Engineer: What surface of the target does this minibinder cover?

Analyst: It covers a largely helical patch of 3-oxoacyl-[acyl-carrier protein] reductase, where aromatic and other nonpolar side chains lie beside lysines. All structures and effects on binding here are computed, not measured.

Engineer: The target sequence is: MRLNEEVAIVTGSTTGIGYSIAKQLVKHGVAVVINGRNEEMVKATVLELQALGGNVVGLAKPVECFDTGDELVKLAVKEFGKATILVNNAGMIADQMSYKMSDDAFSDVIDVHVKGTFFCTRPFVQQLKKQRIPGHIINMTSTAGLEGTIGQVNYSAAKAAINGMTWTLAKELQRDHIQVNAIAPAALTNMTRPYIEKARRKAAESGTELPSYWKIGSPDDVADFVIHLFKQENSEESGMIYGVNGTNIVRWHPPYSEPYSLNEHK

The starting binder, 79 residues long, is: SKYRPADTPAGRAAIQFLRNNILLHNISEYDEAVAVLRDVGDIMDVDEERVQAAIREAEELGPALSAQKLADILEKMLS

Predicted starting complex, target first:
């Protein structure tokens, strides 16, 4: 793929991993549409990336709004003539044990992650098919959707749904030359954050580096891997979930099954 | 009744995080294992008696110590 001819929409791109991906795309000559909930942060991010020489515009709108995806795609087409990369990164967490979890904590996480991913994906795919051009979708997922994570039944459910969408979309869109993959980055959770922050402070006070068993990879590491995926010429890999923690990369394959015999388990 | 990290959701989440990183980085050397057990014990406010018991368990394994066995020792220390 020749990156300097691409146009990317990156949701939730004013901070964190989304910002790092957008910044790396700009550095490779990709035109970028920035998205976030906060208008001032979107404007600041656009100006910052434009100062680096980027072709950048932004839309401040929540991804779970029904028409946000349509507006993002229309903006990309208006300003840059197409939309060829979609990074579904917008997300939120509302961690709580299942028996204490509020209805809003559950529903809001589902809305942002699941609805936000699909509402952006549908118009993006429609536009690619209309223009008869290839594209790439990267969905930000989590091992919580693969393994489960204590205190995150809402997030795990949402990320499992994103995994299911990734697998289905990869199959549906193969003939359209639209690749669909997911990245499961290592990430701080509200439950582990206090311990990791305490470990960081202890290392800083001692003048030592944070031990490896406390480390989590940076947003820049994830962005570097996203660029690596887009630079793989002749790659047709689709429907894959990549685990990323720093430079440690793994492939998560779809689940497999094995026979269960009633006679062996009497 | 003494505090145990595994008695809280945050402690259980931290145990899972630490197990995964120990396995990912294949932490299996004795001196590293001792450093892990002491450091985690300090960060998670574990009684010194339990930290020392975990260190003795790692020492008794000697050459048989592995990342998996260290992860199991750590979880036991925090439980």
């Amino acid at each position: 793929m020749r990156l300097n001819e691409e146009v990317a929409i990156v949701t939730g791109s004013t901070t964190g991993i989304g910002y790092s991906i957008a910044k790396q795309l700009v550095k490779h000559g990709v035109a970028v549409v920035i998205n976030g909930r906060n208008e001032e942060m979107v404007k600041a991010t656009v100006l910052e990336l434009q100062a680096l020489g980027g072709n950048v515009v932004g839309l401040a709108k929540p991804v779970e709004c029904f028409d946000t995806g349509d507006e993002l795609v229309k903006l990309a087409v208006k300003e840059f003539g197409k939309a060829t990369i979609l990074v579904n990164n917008a997300g939120m967490i509302a961690d709580q044990m299942s028996y204490k979890m509020s209805d809003d904590a559950f529903s809001d996480v589902i809305d942002v992650h699941v609805k936000g991913t699909f509402f952006c994906t549908r118009p993006f795919v429609q536009q690619l098919k209309k223009q008869r051009i290839p594209g790439h979708i990267i969905n930000m997922t989590s091992t919580a959707g693969l393994e489960g994570t204590i205190g995150q039944v809402n997030y795990s459910a949402a990320k499992a749904a994103i995994n299911g969408m990734t697998w289905t979309l990869a199959k549906e869109l193969q003939r359209d030359h639209i690749q669909v993959n997911a990245i499961a980055p290592a990430a701080l959770t509200n439950m582990t954050r206090p311990y990791i922050e305490k470990a960081r402070r202890k290392a800083a006070e001692s003048g030592t580096e944070l031990p490896s068993y406390w480390k989590i990879g940076s947003p820049d590491d994830v962005a570097d891997f996203v660029i690596h995926l887009f630079k793989q010429e002749n790659s047709e890999e689709s429907g894959m979930i990549y685990g990323v923690n720093g430079t440690n990369i793994v492939r998560w394959h779809p689940p497999y099954s094995e026979p269960y015999s009633l006679n062996e388990h009497k | 009744s003494k505090y145990r990290p595994a008695d809280t959701p945050a402690g259980r989440a931290a145990i899972q995080f630490l197990r995964n990183n120990i396995l990912l980085h294949n932490i299996s050397e004795y001196d590293e294992a001792v450093a892990v057990l002491r450091d985690v014990g300090d960060i998670m406010d574990v009684d010194e008696e339990r930290v020392q018991a975990a260190i003795r368990e790692a020492e008794e394994l000697g050459p048989a110590l592995s990342a998996q066995k260290l992860a199991d020792i750590l979880e036991k220390m925090l439980s």

Each round builds on the best design so far, the parent sequence. What does p.Tyr3Phe do in the binder's opening loop?

Analyst: Predicted binding is about the same. Binder Tyr3 hydrogen-bonds to target Tyr195, while phenylalanine, lacking the hydroxyl, only grazes it. That bond seems to matter little, and the parent sequence stays.

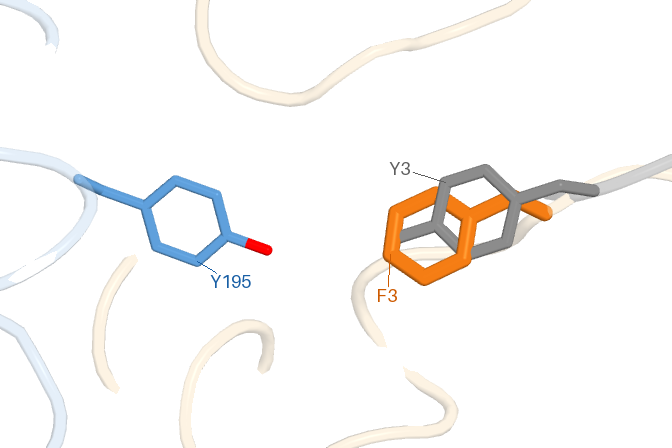
The p.Tyr3Phe site beside target Tyr195, with the old side chain gray, the new one orange and the target blue. Each close-up shows one of several predicted models, with close polar atoms joined by dashes; the text goes by what most predictions agree on, which may be fewer bonds.

Engineer: And p.Met44Ser, in the second helix?

Analyst: That is a far poorer predicted binder, and it is dropped. Binder Met44 rests against target Tyr195 and Trp214. The variant cannot be placed reliably, so its contacts are unknown, but small, polar serine probably cannot cover those rings as methionine does.

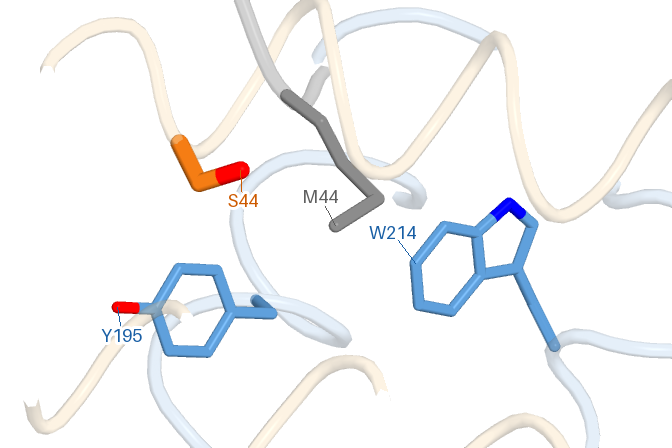
The p.Met44Ser site with target Tyr195 and Trp214.

Engineer: What about p.Arg12Tyr, in the first helix?

Analyst: Expected binding is essentially unchanged. Binder Arg12 leans on target Ile150, and tyrosine keeps that contact while reaching target Thr149. The wider contact brings no evident benefit, so arginine remains.

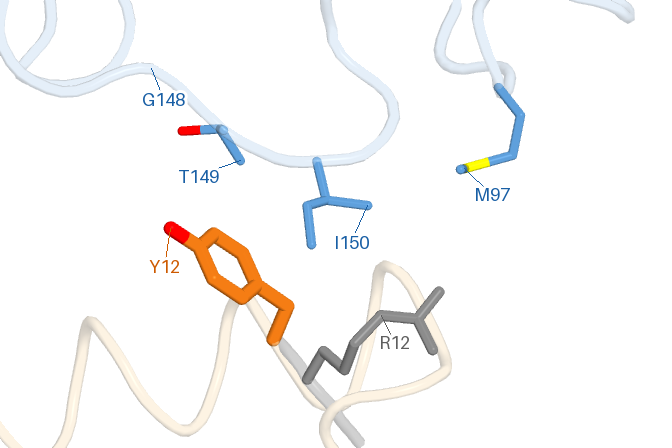
The p.Arg12Tyr site with target Thr149 and Ile150.

Engineer: How do p.Ala10Glu and p.Phe17Leu fare together in that helix?

Analyst: The pair makes a better predicted binder, which becomes the parent sequence. Binder Ala10 touches target Met191, and the longer glutamate also reaches Tyr195. Binder Leu17 keeps phenylalanine's contacts with target Ile196 and Trp214 and adds Ile216. Elsewhere, binder Ala13 meets target Thr192, binder Arg19 forms a salt bridge with target Glu147, and binder Asn21 hydrogen-bonds to the backbone of target Ser212. The helix may sit more snugly, but neither substitution can be credited alone.

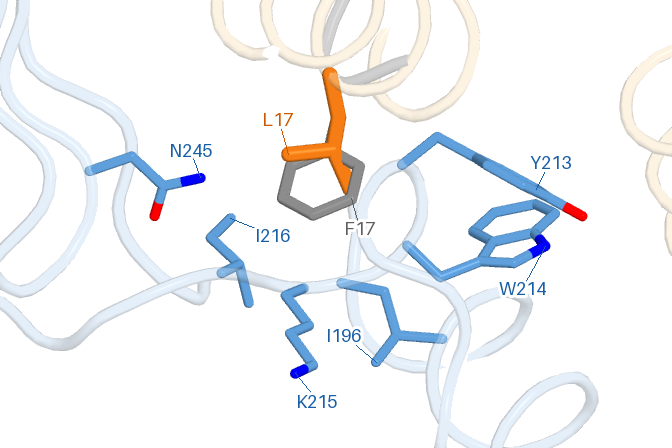
The p.Phe17Leu site, with the old binder overlaid on the new pose, near target Ile196, Trp214 and Ile216.

Engineer: What does p.Tyr3Phe do in this background?

Analyst: It makes no real difference to predicted binding and is not kept. Binder Tyr3 now has no stable target contact, and phenylalanine merely brushes target Tyr195.

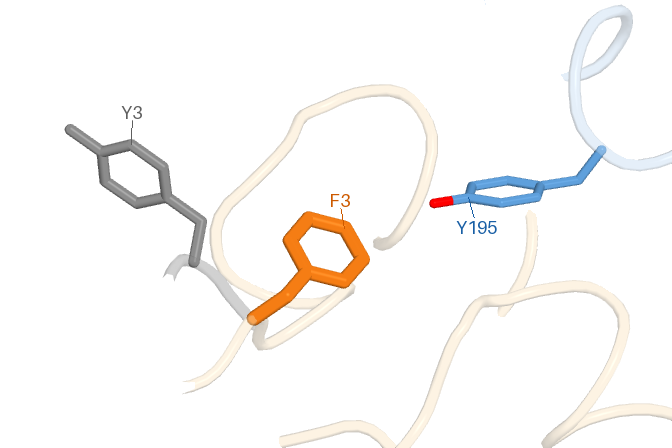
The p.Tyr3Phe site with target Tyr195.

Engineer: And p.Ala14Val, in the first helix?

Analyst: The result is a comparable predicted binder, so alanine stays. Binder Ala14 touches target Tyr195, and valine adds Thr192 and Trp214. However, binder Ala13 loses target Met191 and Thr192, and binder Leu17 loses target Ile196. The added bulk appears to trade one set of contacts for another.

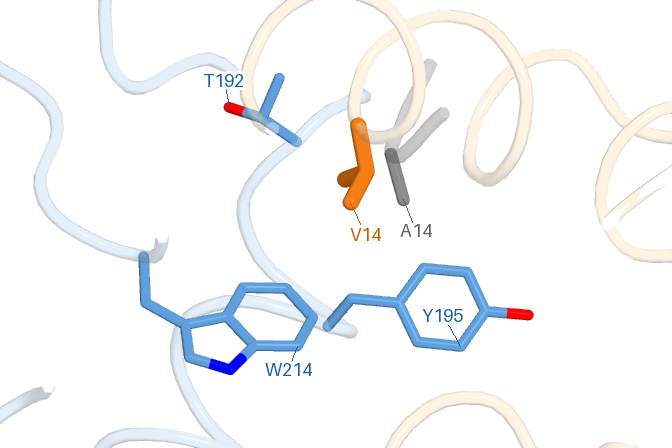
The p.Ala14Val site with target Thr192, Tyr195 and Trp214.

Engineer: What comes of p.Asp42Glu, in the second helix?

Analyst: Modelled binding holds level. Either acid forms a salt bridge with target Lys202, and glutamate also lies against that lysine. Its extra length seems to add little, and aspartate is retained.

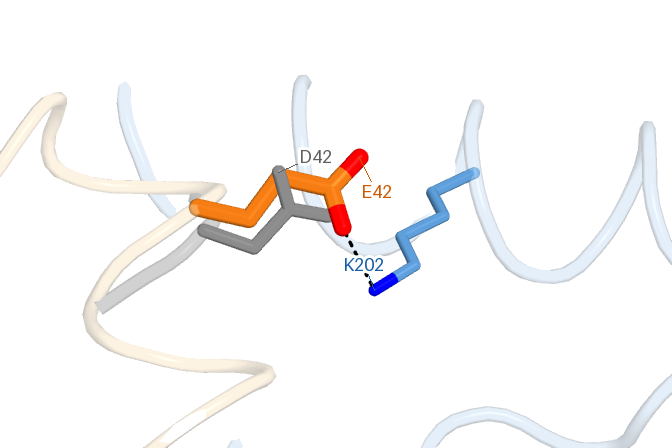
The p.Asp42Glu site with target Lys202.

Engineer: This round combines p.Leu17Tyr in the first helix with p.Val40Tyr in the second. What happens?

Analyst: The variant is expected to be a weaker binder and is set aside. Binder Tyr17 keeps target Ile196 and Ile216, adds Thr192, and exchanges packing against Trp214 for a hydrogen bond to its backbone. Binder Tyr40 keeps valine's contacts with target Tyr213 and Trp214 and bonds to the Tyr213 backbone. Meanwhile, binder Ala13, Leu18 and Asn21 lose their respective links to target Thr192, Tyr213 and Ser212. The large rings may displace their neighbors, though either substitution could be responsible.

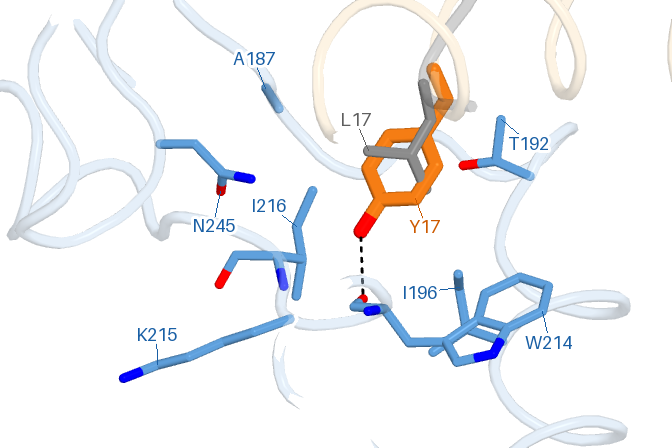
The p.Leu17Tyr site with target Thr192, Ile196, Trp214 and Ile216.

Engineer: And p.Leu23Arg, farther along the first helix?

Analyst: This is a better predicted binder and the new parent sequence. Binder Leu23 scarcely reaches target Glu147 and Trp252, whereas arginine forms a salt bridge with Glu147. A long, positive side chain plausibly suits this acidic spot. Binder Glu10 also gains contact with target Pro194.

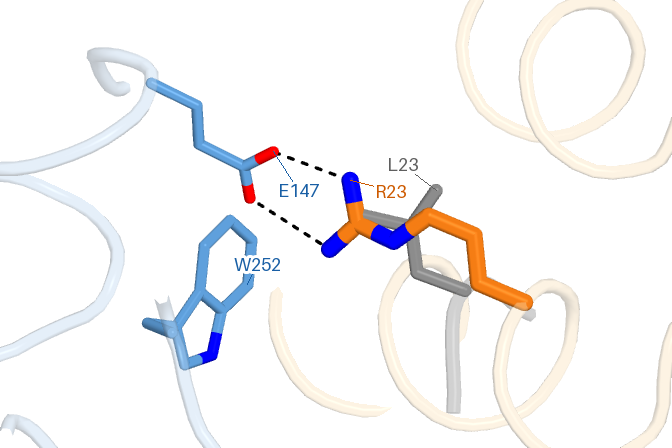
The p.Leu23Arg site with target Glu147 and Trp252.

Engineer: How does p.Glu10Asp compare?

Analyst: It is expected to bind about as well. The shorter acid keeps target Met191 and Tyr195 but loses Pro194. Binder Asn20 gains a hydrogen bond to target Thr143, while binder Pro9, Arg12 and Ala13 lose some packing. These shifts may offset one another, and glutamate stays.

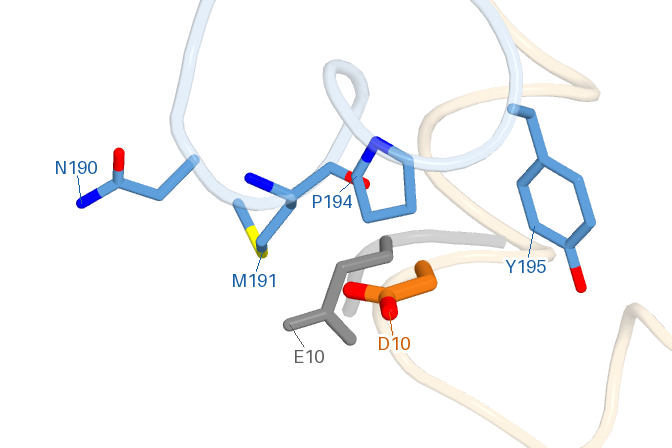
The p.Glu10Asp site with target Met191, Pro194 and Tyr195.

Engineer: What about p.Arg12Glu?

Analyst: A poorer predicted binder results, so arginine is kept. In this parent sequence, binder Arg12 forms a salt bridge with target Asp95. Glutamate still touches Asp95 but puts negative charge beside it. Since tyrosine is tolerated in the earlier background, repulsion may matter as well as the lost bridge.

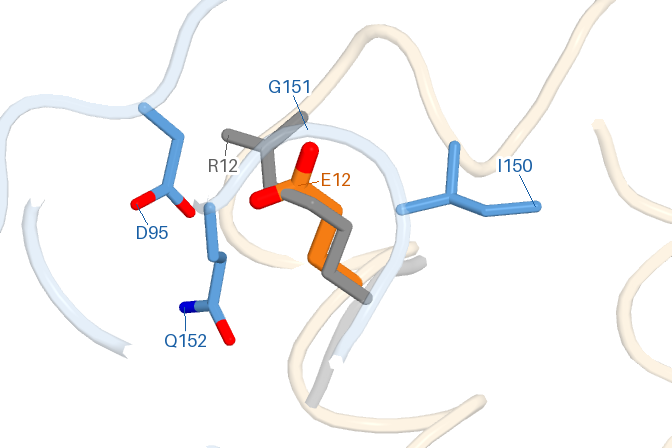
The p.Arg12Glu site with target Asp95 and Ile150.

Engineer: And p.Asn20Gln, also in the first helix?

Analyst: It is expected to be a stronger binder, and the substitution joins the parent sequence. Binder Asn20 only skims target Thr143 and Glu147, while glutamine settles against Thr143. Its extra methylene probably supplies the reach while keeping the side chain polar.

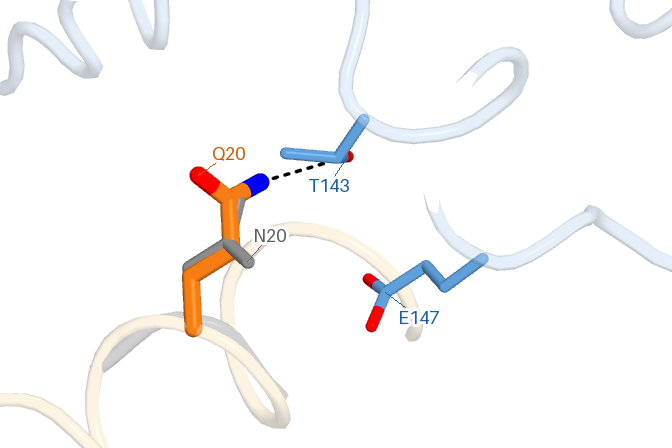
The p.Asn20Gln site with target Thr143 and Glu147.

Engineer: What does p.His25Tyr do, near that helix's end?

Analyst: Predicted binding hardly moves, and histidine stays. Both rings rest on target Ser212, and tyrosine adds a hydrogen bond to target Asn248. The contacts do not explain why this brings no gain.

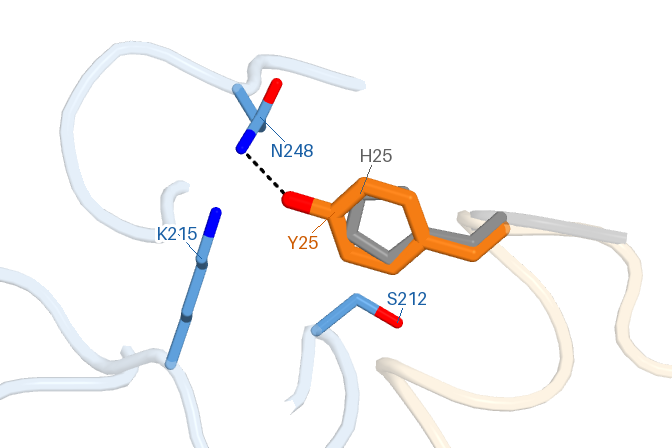
The p.His25Tyr site with target Ser212 and Asn248.

Engineer: And p.Leu18Met, in the middle of that helix?

Analyst: This is a similar predicted binder, so leucine remains. Both side chains contact target Tyr213 and Trp214. Binder Leu17 gains target Lys215, but binder Ala14 loses target Tyr195 and binder Val40 loses target Trp214. Either nonpolar side chain seems adequate.

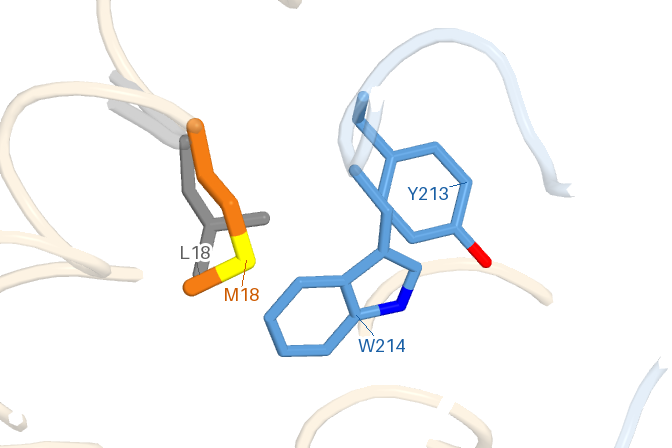
The p.Leu18Met site with target Tyr213 and Trp214.

Engineer: Which design comes out best overall?

Analyst: The one carrying p.Ala10Glu, p.Phe17Leu, p.Asn20Gln and p.Leu23Arg. It is a far better predicted binder than the start, with a confidently modelled interface. Its sequence is: SKYRPADTPEGRAAIQLLRQNIRLHNISEYDEAVAVLRDVGDIMDVDEERVQAAIREAEELGPALSAQKLADILEKMLS

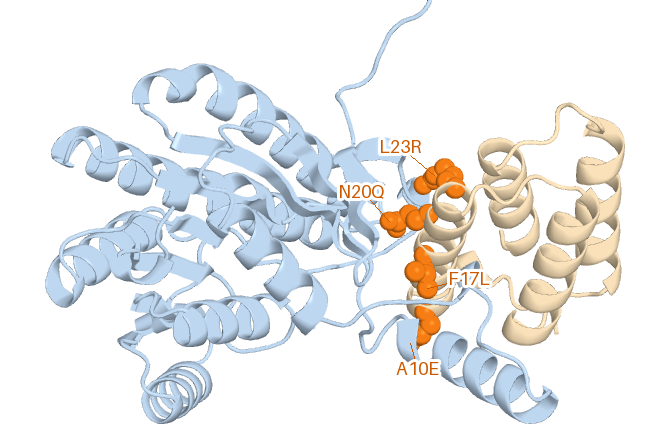
The final complex, with the target pale blue, the binder pale orange and side chains that differ from the start as orange spheres.

Engineer: So what does this target want from a binder?

Analyst: The predictions favor nonpolar cover for target Tyr195, Tyr213 and Trp214, supplied by binder Leu18, Val40, Ile43 and Met44. They favor binder Leu17, against target Ile196 and Ile216, together with Glu10, where aspartate also serves. Binder Asn21 and Asp39 add hydrogen bonds around target Tyr213, though neither is tested by substitution.

Around that core, they favor complementary charge and sufficient reach: binder Arg19 and Arg23 at target Glu147, binder Arg12 at target Asp95, binder acids at positions 39, 42 and 45 by target Lys198 and Lys202, and binder Gln20 at target Thr143. In the binder, they disfavor serine at 44, negative charge at 12, and tyrosines at 17 and 40 together.